# Designing a minibinder against a Caldilineaceae phosphatase

The target was a low molecular weight phosphatase family protein from an unclassified Caldilineaceae bacterium, possibly one domain of it.

Target sequence: MHSSPAAPPAVLFVCTLNYYRSRFAHLYFNHLAKGTGLRAESRGLVVDRSRMQGMSYYAGQALQVVGVDVTEGDKRDPVQLTELDIRQAGRLIALCRSEHEPVVAARFPAYWDRFEYWDVLDIDARHTNAALGRDCRRQVERLWMDLRRDIGIG

Starting binder, 89 residues: RRRRESRDEEKERKRRDLRRMVYVVIIAYRDLKFDLRDLRDALEEIEEEEDDDDTEEERAELKLLIIIVQLGIEEIKEILRLLAKIFVR

Predicted starting complex, target first:
């Protein structure tokens, strides 16, 4: 069981399953933005909670490497992206264009141009937690520095 | 006991049918990603076992299946891309 935040998130991270990549980005952003009033959330494009629950063990390991203290609440089940989520989010980021843009265009055609697309590739047979961490970490940090400037935090 | 559809009703039914077809393709995409995860887990378990002729053959077969599933995923992504053009215009 997860809790819903009262205020809409400044950033919504989206991947296919909301199990690994979007969870890492979500929690790492919140770590960086602690105390600023900015908050991120995460969703999946085609979630199936009967096949996948909680959060990837490897996402948790990658978060520990960057100093994030992962709570039990953070390990909630994957959450399906809804139209309401899209309308409420500030920045809307799909983590991998080649994988996510087609799905977004098919499922949410009215909002296709609302999404920003990154190039954080999914894990494959040789893609490691360290490689995921580096790719996603760089992009989240870049986003964070962008947003700091917008709200006037030096 | 079918009644004749108006032009607007026919257009809306065709859009609904197309969205249904897209959902079938999206679900297939998701299921192949689950299969890929399961195959990778199976390969990892076998790589923890002692090497012999039987386990080496099994590992080679799993690696081939992973490649085949990865190719299937790439083909479905292209199908989704083409379908997206229909919805975006």

Every structure and binding outcome described here came from prediction rather than experiment.

The site combined a largely nonpolar patch, formed by the target's Val46, Pro102, Val103 and Ala106, with charged loops carrying Asp48, Arg51 and Asp122. The binder's first helix lay across both regions, while its second reached the target's Pro102, Ala106 and Trp112.

## The first helix and the target's loops

The first variant combined Val22→Trp, Arg30→Leu and Lys33→Arg. Val22 had rested on the target's Ala106, Arg30 had touched its Leu17 and paired with Asp48, and Lys33 had formed salt bridges to its Glu99 and Asp122. The combination was predicted to weaken binding and was dropped. The binder could not be placed reliably, and no single change could be blamed.

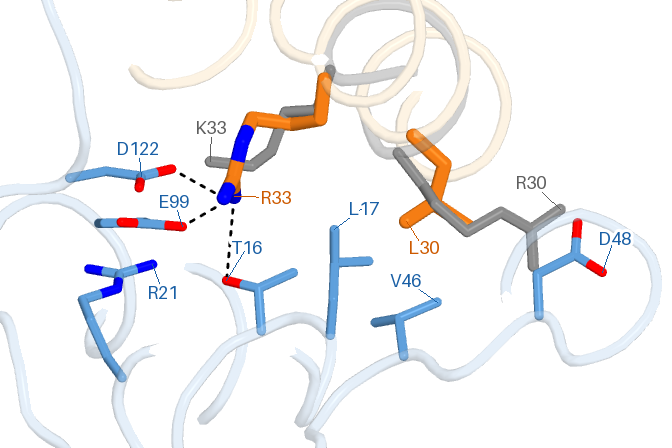
Lys33→Arg and Arg30→Leu near the target's Leu17, Asp48, Glu99 and Asp122, with old side chains gray, new ones orange and target residues blue. These views use one predicted model apiece and draw its polar contacts as dashes; the description keeps to bonds found in a majority of the models.

Glu74→Asp shortened a second-helix side chain that had no steady contact with the target. This was predicted to strengthen binding, and the variant became the best design so far. Asp74 formed a salt bridge with the target's Arg126, despite lying near its Asp124, and the binder's Leu36 and Gln70 gained contacts on the same loop. The shorter acid probably held its charge where the arginine could reach it.

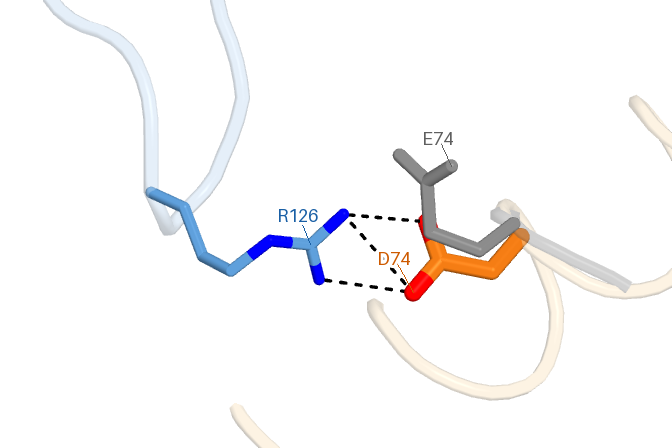
Glu74→Asp beside the target's Arg126, with the old binder laid onto the new pose.

Arg30→Lys came next. The arginine had touched the target's Leu17, Val46 and Asp48, with a hydrogen bond to the Val46 backbone and a salt bridge to Asp48. Lysine was predicted to weaken binding and was not kept. It preserved the salt bridge, but both it and the binder's Ile27 lost touch with the target's Val46. Keeping the charge apparently did not make up for that.

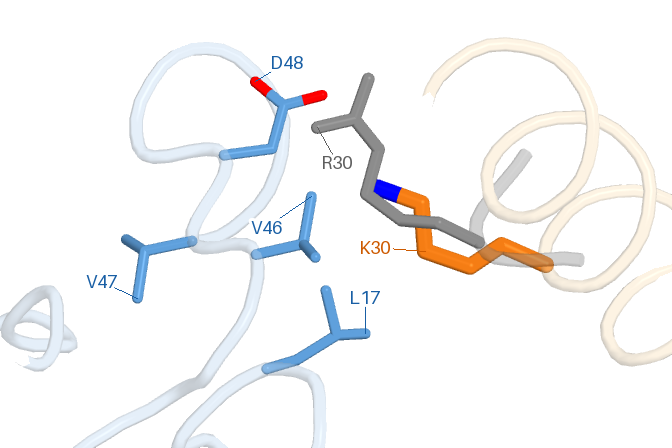
Arg30→Lys among the target's Leu17, Val46, Val47 and Asp48.

Ile26→Leu altered a residue nestled against the target's Thr16, Val46 and Val103. Weaker binding was predicted, so isoleucine stayed. The variant had no dependable pose to inspect. Since these isomers differ only in where they branch, the patch probably selected for shape as well as hydrophobicity.

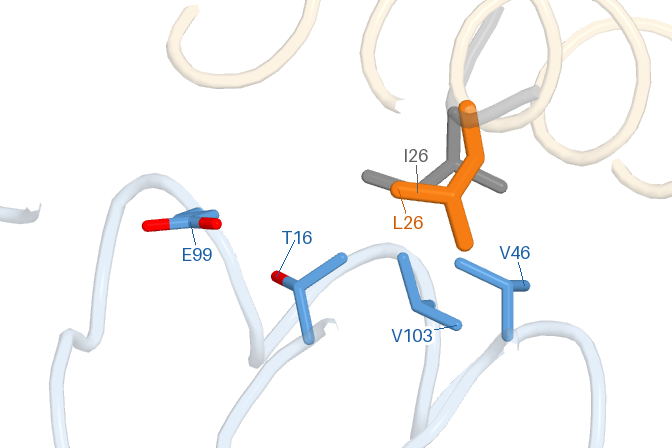
Ile26→Leu near the target's Thr16, Val46 and Val103.

Lys33→Asn replaced a side chain that paired with the target's Asp122 and hydrogen-bonded to its Ile123 backbone. The variant, predicted to weaken binding, was set aside. Its placement was uncertain, but a short, neutral amide would be expected to lack both the reach and the charge for those interactions.

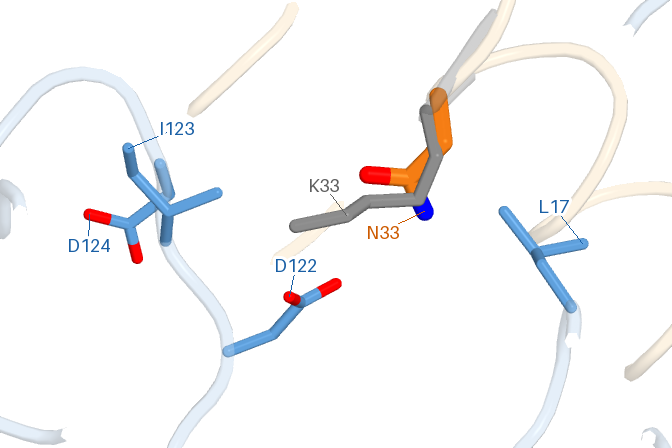
Lys33→Asn near the target's Asp122 and Ile123, with the variant laid onto the earlier pose.

Arg37→Tyr changed a residue that touched the target's Met52 and hydrogen-bonded to the backbone of Arg51, close to that residue's positive charge. Predicted binding was essentially unchanged, and arginine remained. Tyrosine still touched the target's Met52 and made a hydrogen bond to Asp122 instead, which suggested an even trade.

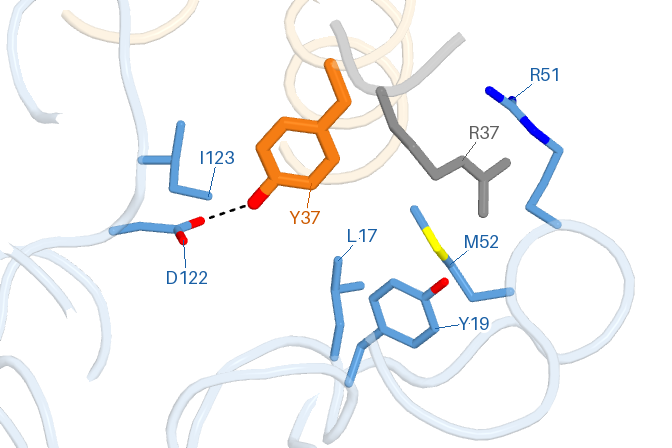
Arg37→Tyr near the target's Arg51, Met52 and Asp122.

## The nonpolar patch and the charged center

Arg19→Ile, Arg81→Phe and Leu83→Ile were tried together. Arg19 had leaned on the target's Ala106, while Arg81 and Leu83 only grazed its Ser98 and Pro102, respectively. The set was predicted to weaken binding and was discarded. No trustworthy complex emerged, and the sparse original contacts did not explain why.

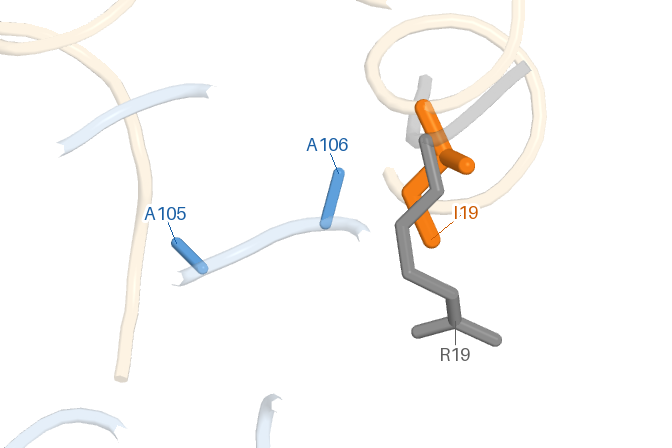
Arg19→Ile beside the target's Ala105 and Ala106.

Another variant joined Tyr29→Trp, Arg30→Lys and Glu44→Leu. Tyr29 had touched the target's Thr16 and hydrogen-bonded to Glu99, Arg30 had held its Val46 and Asp48, and Glu44 had hydrogen-bonded to its Tyr58. Together they were predicted to weaken binding, and none was retained. All three positions lost a hydrogen bond, and Leu44 made no lasting contact. Lys30 had already been unfavorable alone, so the cost of the other two remained unclear.

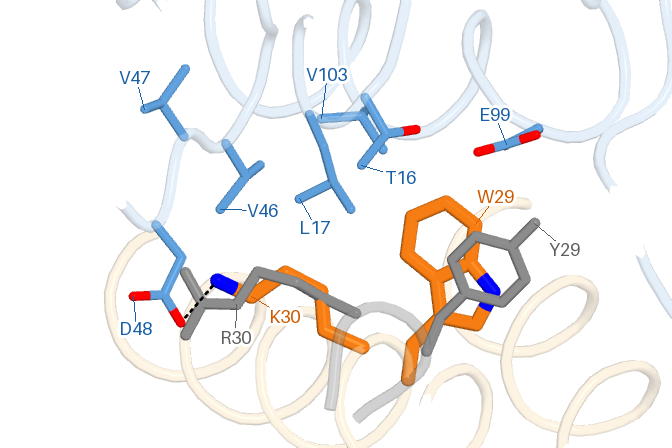
Arg30→Lys and Tyr29→Trp near the target's Thr16, Val46, Asp48 and Glu99.

Lys33→Phe put an aromatic ring in place of the amine that met the target's Asp122 and Ile123 backbone. The prediction was for weaker binding, and lysine stayed. The binder again found no well-defined position. Phenylalanine can form neither a salt bridge nor a conventional side-chain hydrogen bond, which probably made it a poor partner for this acidic spot.

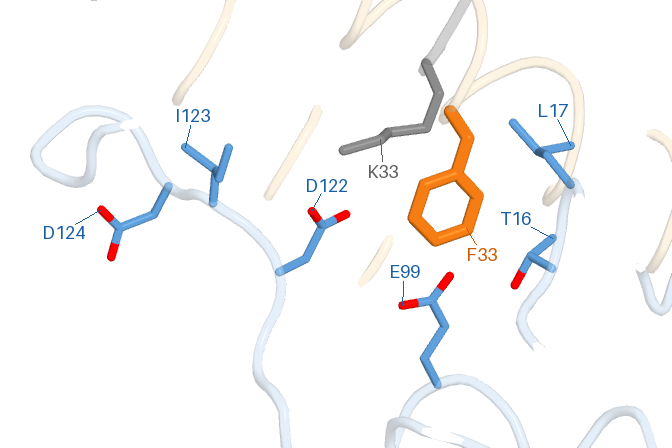
Lys33→Phe near the target's Glu99, Asp122 and Ile123.

Ile26→Glu, Phe34→Asp and Ile66→Met followed as a group. Ile26 had sat on the target's Thr16, Val46 and Val103, Phe34 had covered its Leu17, Asp48, Arg51 and Met52, and Ile66 had brushed its Ala125. This variant was predicted to weaken binding greatly and was dropped. It gave no credible pose. Placing a charge against the two valines was one plausible cost, although no change was isolated.

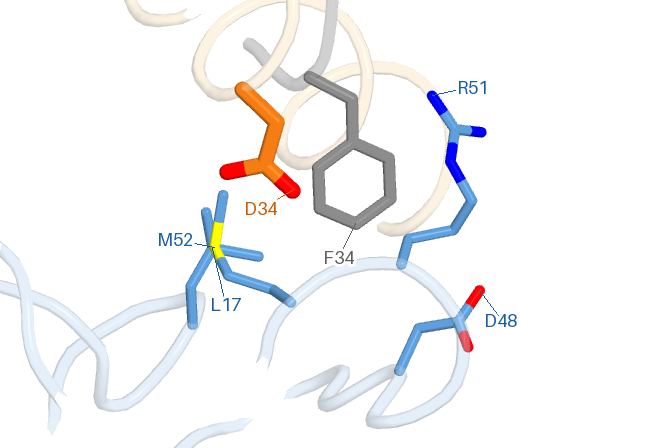
Phe34→Asp near the target's Leu17, Asp48, Arg51 and Met52, with the variant laid onto the earlier pose.

Phe34→Glu, made alone, replaced the ring that lay on the target's Leu17, Asp48, Arg51 and Met52. It was predicted to strengthen binding and joined Asp74 in the best design so far. Glutamate kept all four contacts and added a salt bridge to the target's Arg51, despite sitting near Asp48. This partly polar surface apparently did not need a ring, and the new charge pair may have outweighed the repulsion.

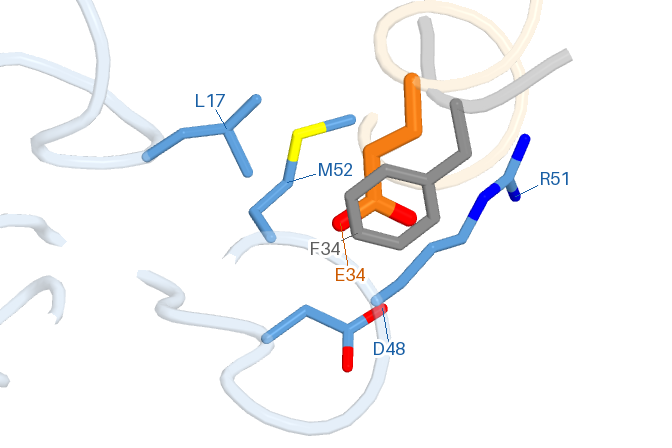
Phe34→Glu among the target's Leu17, Asp48, Arg51 and Met52.

The next variant carried Ile26→Glu, Tyr29→Leu and Leu80→Ile. Ile26 had contacted the target's Val46 and Val103, Tyr29 its Glu99, and Leu80 its Pro102. Binding was predicted to weaken sharply, and the variant was abandoned. Its docking was too uncertain to interpret. Both variants containing Glu26 had fared very poorly, consistent with a need for nonpolar packing there, although each included other changes.

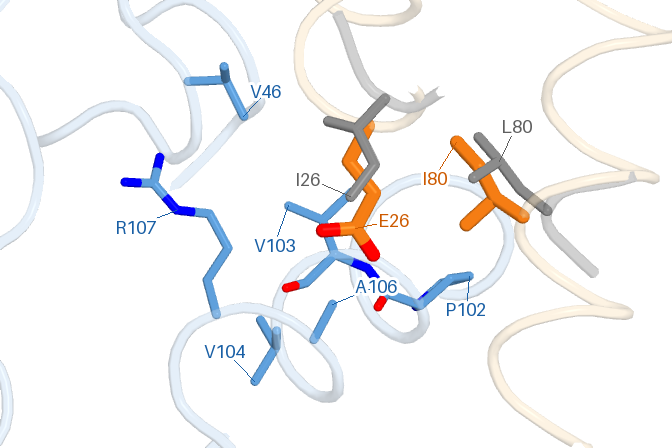
Ile26→Glu and Leu80→Ile near the target's Val46, Pro102 and Val103, with the variant laid onto the earlier pose.

## Along both helices, from center to rim

Arg40→His, Gln70→Arg and Ala84→Leu came together. Arg40 had touched the target's Ile123 and hydrogen-bonded to the backbone of Asp124 and Ala125. Gln70 had also bonded to the target's Ala125 backbone, and Ala84 had touched its Pro102. The trio was predicted to weaken binding and went no further. His40 lost both backbone bonds, Arg70 bonded to the target's Asp124 backbone instead, and Leu84 added contact with its Ala106. A looser hold on the loop may have outweighed the extra packing.

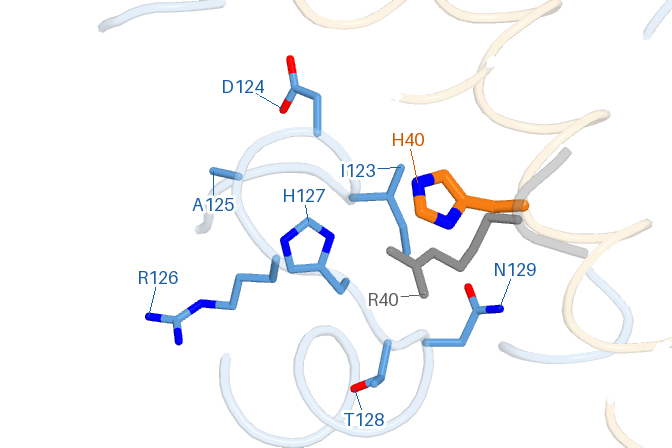
Arg40→His beside the target's Ile123, Asp124, Ala125 and His127.

Arg30→Ala, Glu34→Val and Asp51→Glu formed the next variant. Arg30 and Glu34 had both touched the target's Leu17 and made salt bridges to its Asp48 and Arg51, respectively. The binder's Asp51 had no steady partner. Stronger binding was predicted, and all three entered the best design so far.

Ala30 touched the target's Val46, Val34 packed against its Leu17, Arg51 and Met52, and the binder's Glu51 stayed clear of the interface. The binder's Asp31 now paired with the target's Arg51. Smaller side chains may have let the helix settle while removing one acid from beside the target's Asp48. Whatever each change contributed, the salt bridge from position 30 was dispensable in this combination.

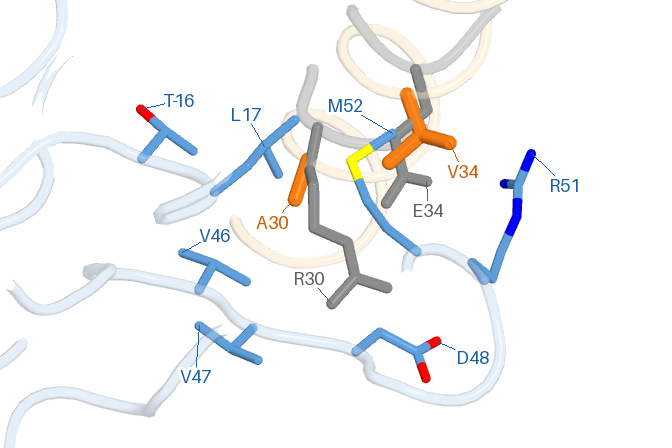
Glu34→Val and Arg30→Ala near the target's Leu17, Val46, Asp48, Arg51 and Met52.

Glu44→Gln, Arg81→Ile and Val88→Ser were then combined. Glu44 had hydrogen-bonded to the side chain and backbone of the target's Asn129, Arg81 had skimmed its Pro102, and Val88 had packed against its Ala105 and Trp112. These changes were predicted to weaken binding substantially and were left behind. Gln44 lost the backbone bond, Ile81 settled on the target's Pro102, and Ser88 lost its contacts. Losing anchors at both ends of the interface could account for the drop.

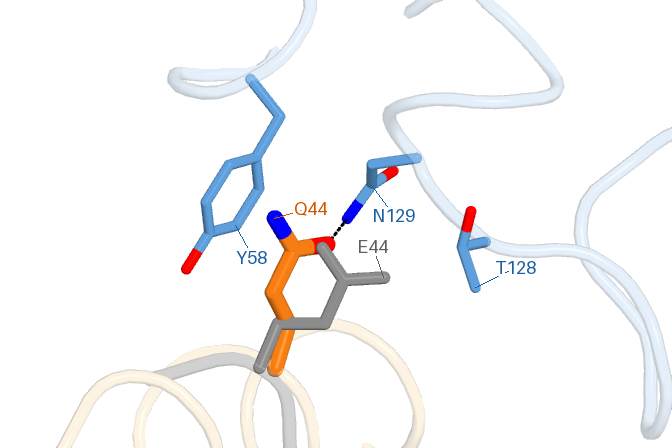
Glu44→Gln beside the target's Tyr58, Thr128 and Asn129.

Glu48→Arg reversed the charge of a binder residue that only just reached the target's Tyr58. It was predicted to weaken binding, so glutamate was kept. Arginine gained a hydrogen bond to that tyrosine, but the binder's Leu36 and Arg40 lost contact with the target's Ile123 and Thr128, respectively. The new bond at the rim may have come at the expense of packing farther in.

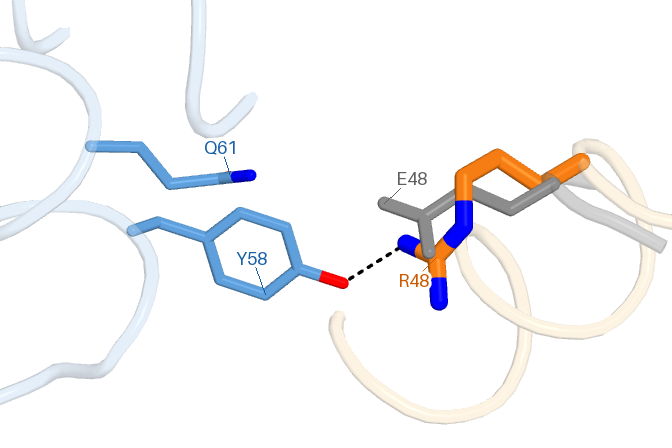
Glu48→Arg near the target's Tyr58 and Gln61.

Asp31→Ser, Leu36→Lys and Lys77→Ile made up another variant. Asp31 had paired with the target's Arg51 while lying near its Asp48, Leu36 had touched its Ile123, and Lys77 had faint contact with its Ser98 and Glu99. The set was predicted to strengthen binding and became the best design so far.

Ser31 hydrogen-bonded to the target's Arg51 without putting a charge near Asp48. Lys36 kept the contact with the target's Ile123, bonded to its backbone and formed a salt bridge with Asp122. Ile77 packed against the target's Glu99 and Pro102, and the binder's Tyr29 gained hydrogen bonds to Thr16 and Glu99. Each change plausibly suited its surroundings, but the credit belonged to the group.

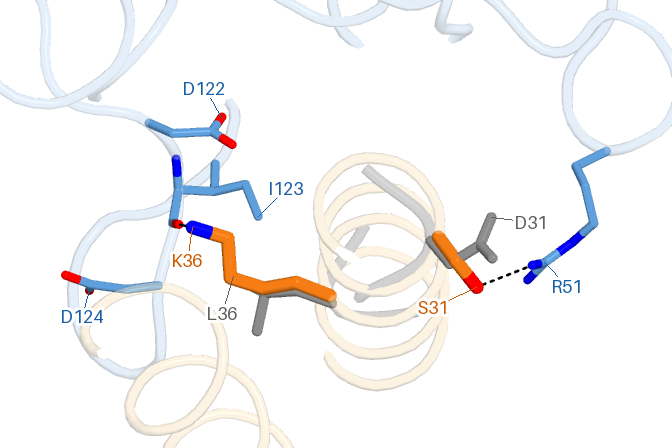
Leu36→Lys and Asp31→Ser near the target's Arg51, Asp122 and Ile123.

Val22→Phe, Ser31→Tyr and Phe87→Met were also tested together. Val22 had lightly touched the target's Ala106, Ser31 had bonded to its Arg51, and Phe87 had grazed its Ala105 and Pro109. Predicted binding stayed about level, and the changes were not adopted. Phe22 and Tyr31 packed against the target's Ala106 and Arg51, respectively, while Met87 lost touch and the binder's Leu80 and Val88 shed contacts. Gains and losses seemed to cancel.

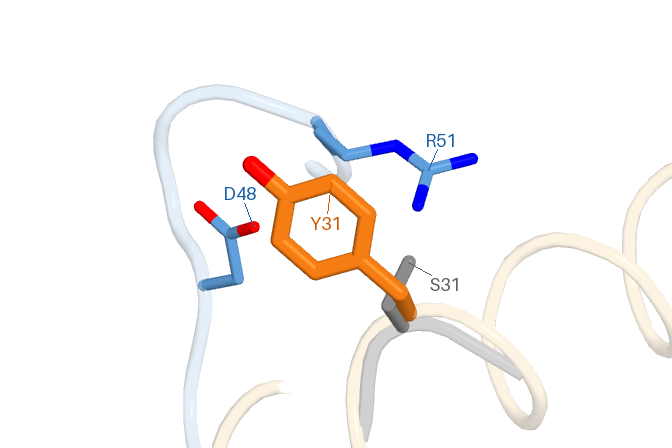
Ser31→Tyr beside the target's Asp48 and Arg51.

## The whole interface

The best design overall carried Arg30→Ala, Asp31→Ser, Phe34→Val, Leu36→Lys, Asp51→Glu, Glu74→Asp and Lys77→Ile. It was predicted to bind far more strongly than the start, with a confidently modelled interface.

Final sequence: RRRRESRDEEKERKRRDLRRMVYVVIIAYASLKVDKRDLRDALEEIEEEEEDDDTEEERAELKLLIIIVQLGIDEIIEILRLLAKIFVR

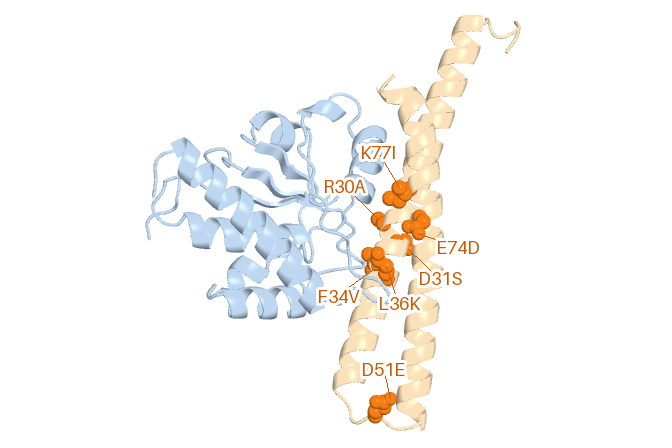
The whole final complex, with the target pale blue, the binder pale orange and side chains that differ from the start as orange spheres.

Against the target's nonpolar surfaces, the predictions favored closely fitted hydrophobic side chains. The binder's Ile26 sat on the target's Val46 and Ala106, Ile77 and Leu80 on its Pro102, and Val88 on its Ala105, Pro109 and Trp112. Near the target's loop from Val46 to Met52, they favored the small, neutral combination of Ala30, Ser31 and Val34.

Around the target's Asp122, they favored long, positive side chains. The binder's Lys33, Lys36 and Arg37 all paired with it, although position 37 tolerated tyrosine in an earlier design. The binder's Arg40 bonded to the neighboring loop backbone, Tyr29 to the target's Thr16 and Glu99, and Glu44 to its Asn129. Aspartate was preferred to glutamate at binder position 74, though its salt bridge was not among the final contacts.

The predictions argued against leucine at binder position 26, lysine at 30, asparagine or phenylalanine at 33, and arginine at 48. Glutamate at 26, histidine at 40 and serine at 88 also looked unfavorable, but were seen only alongside other changes.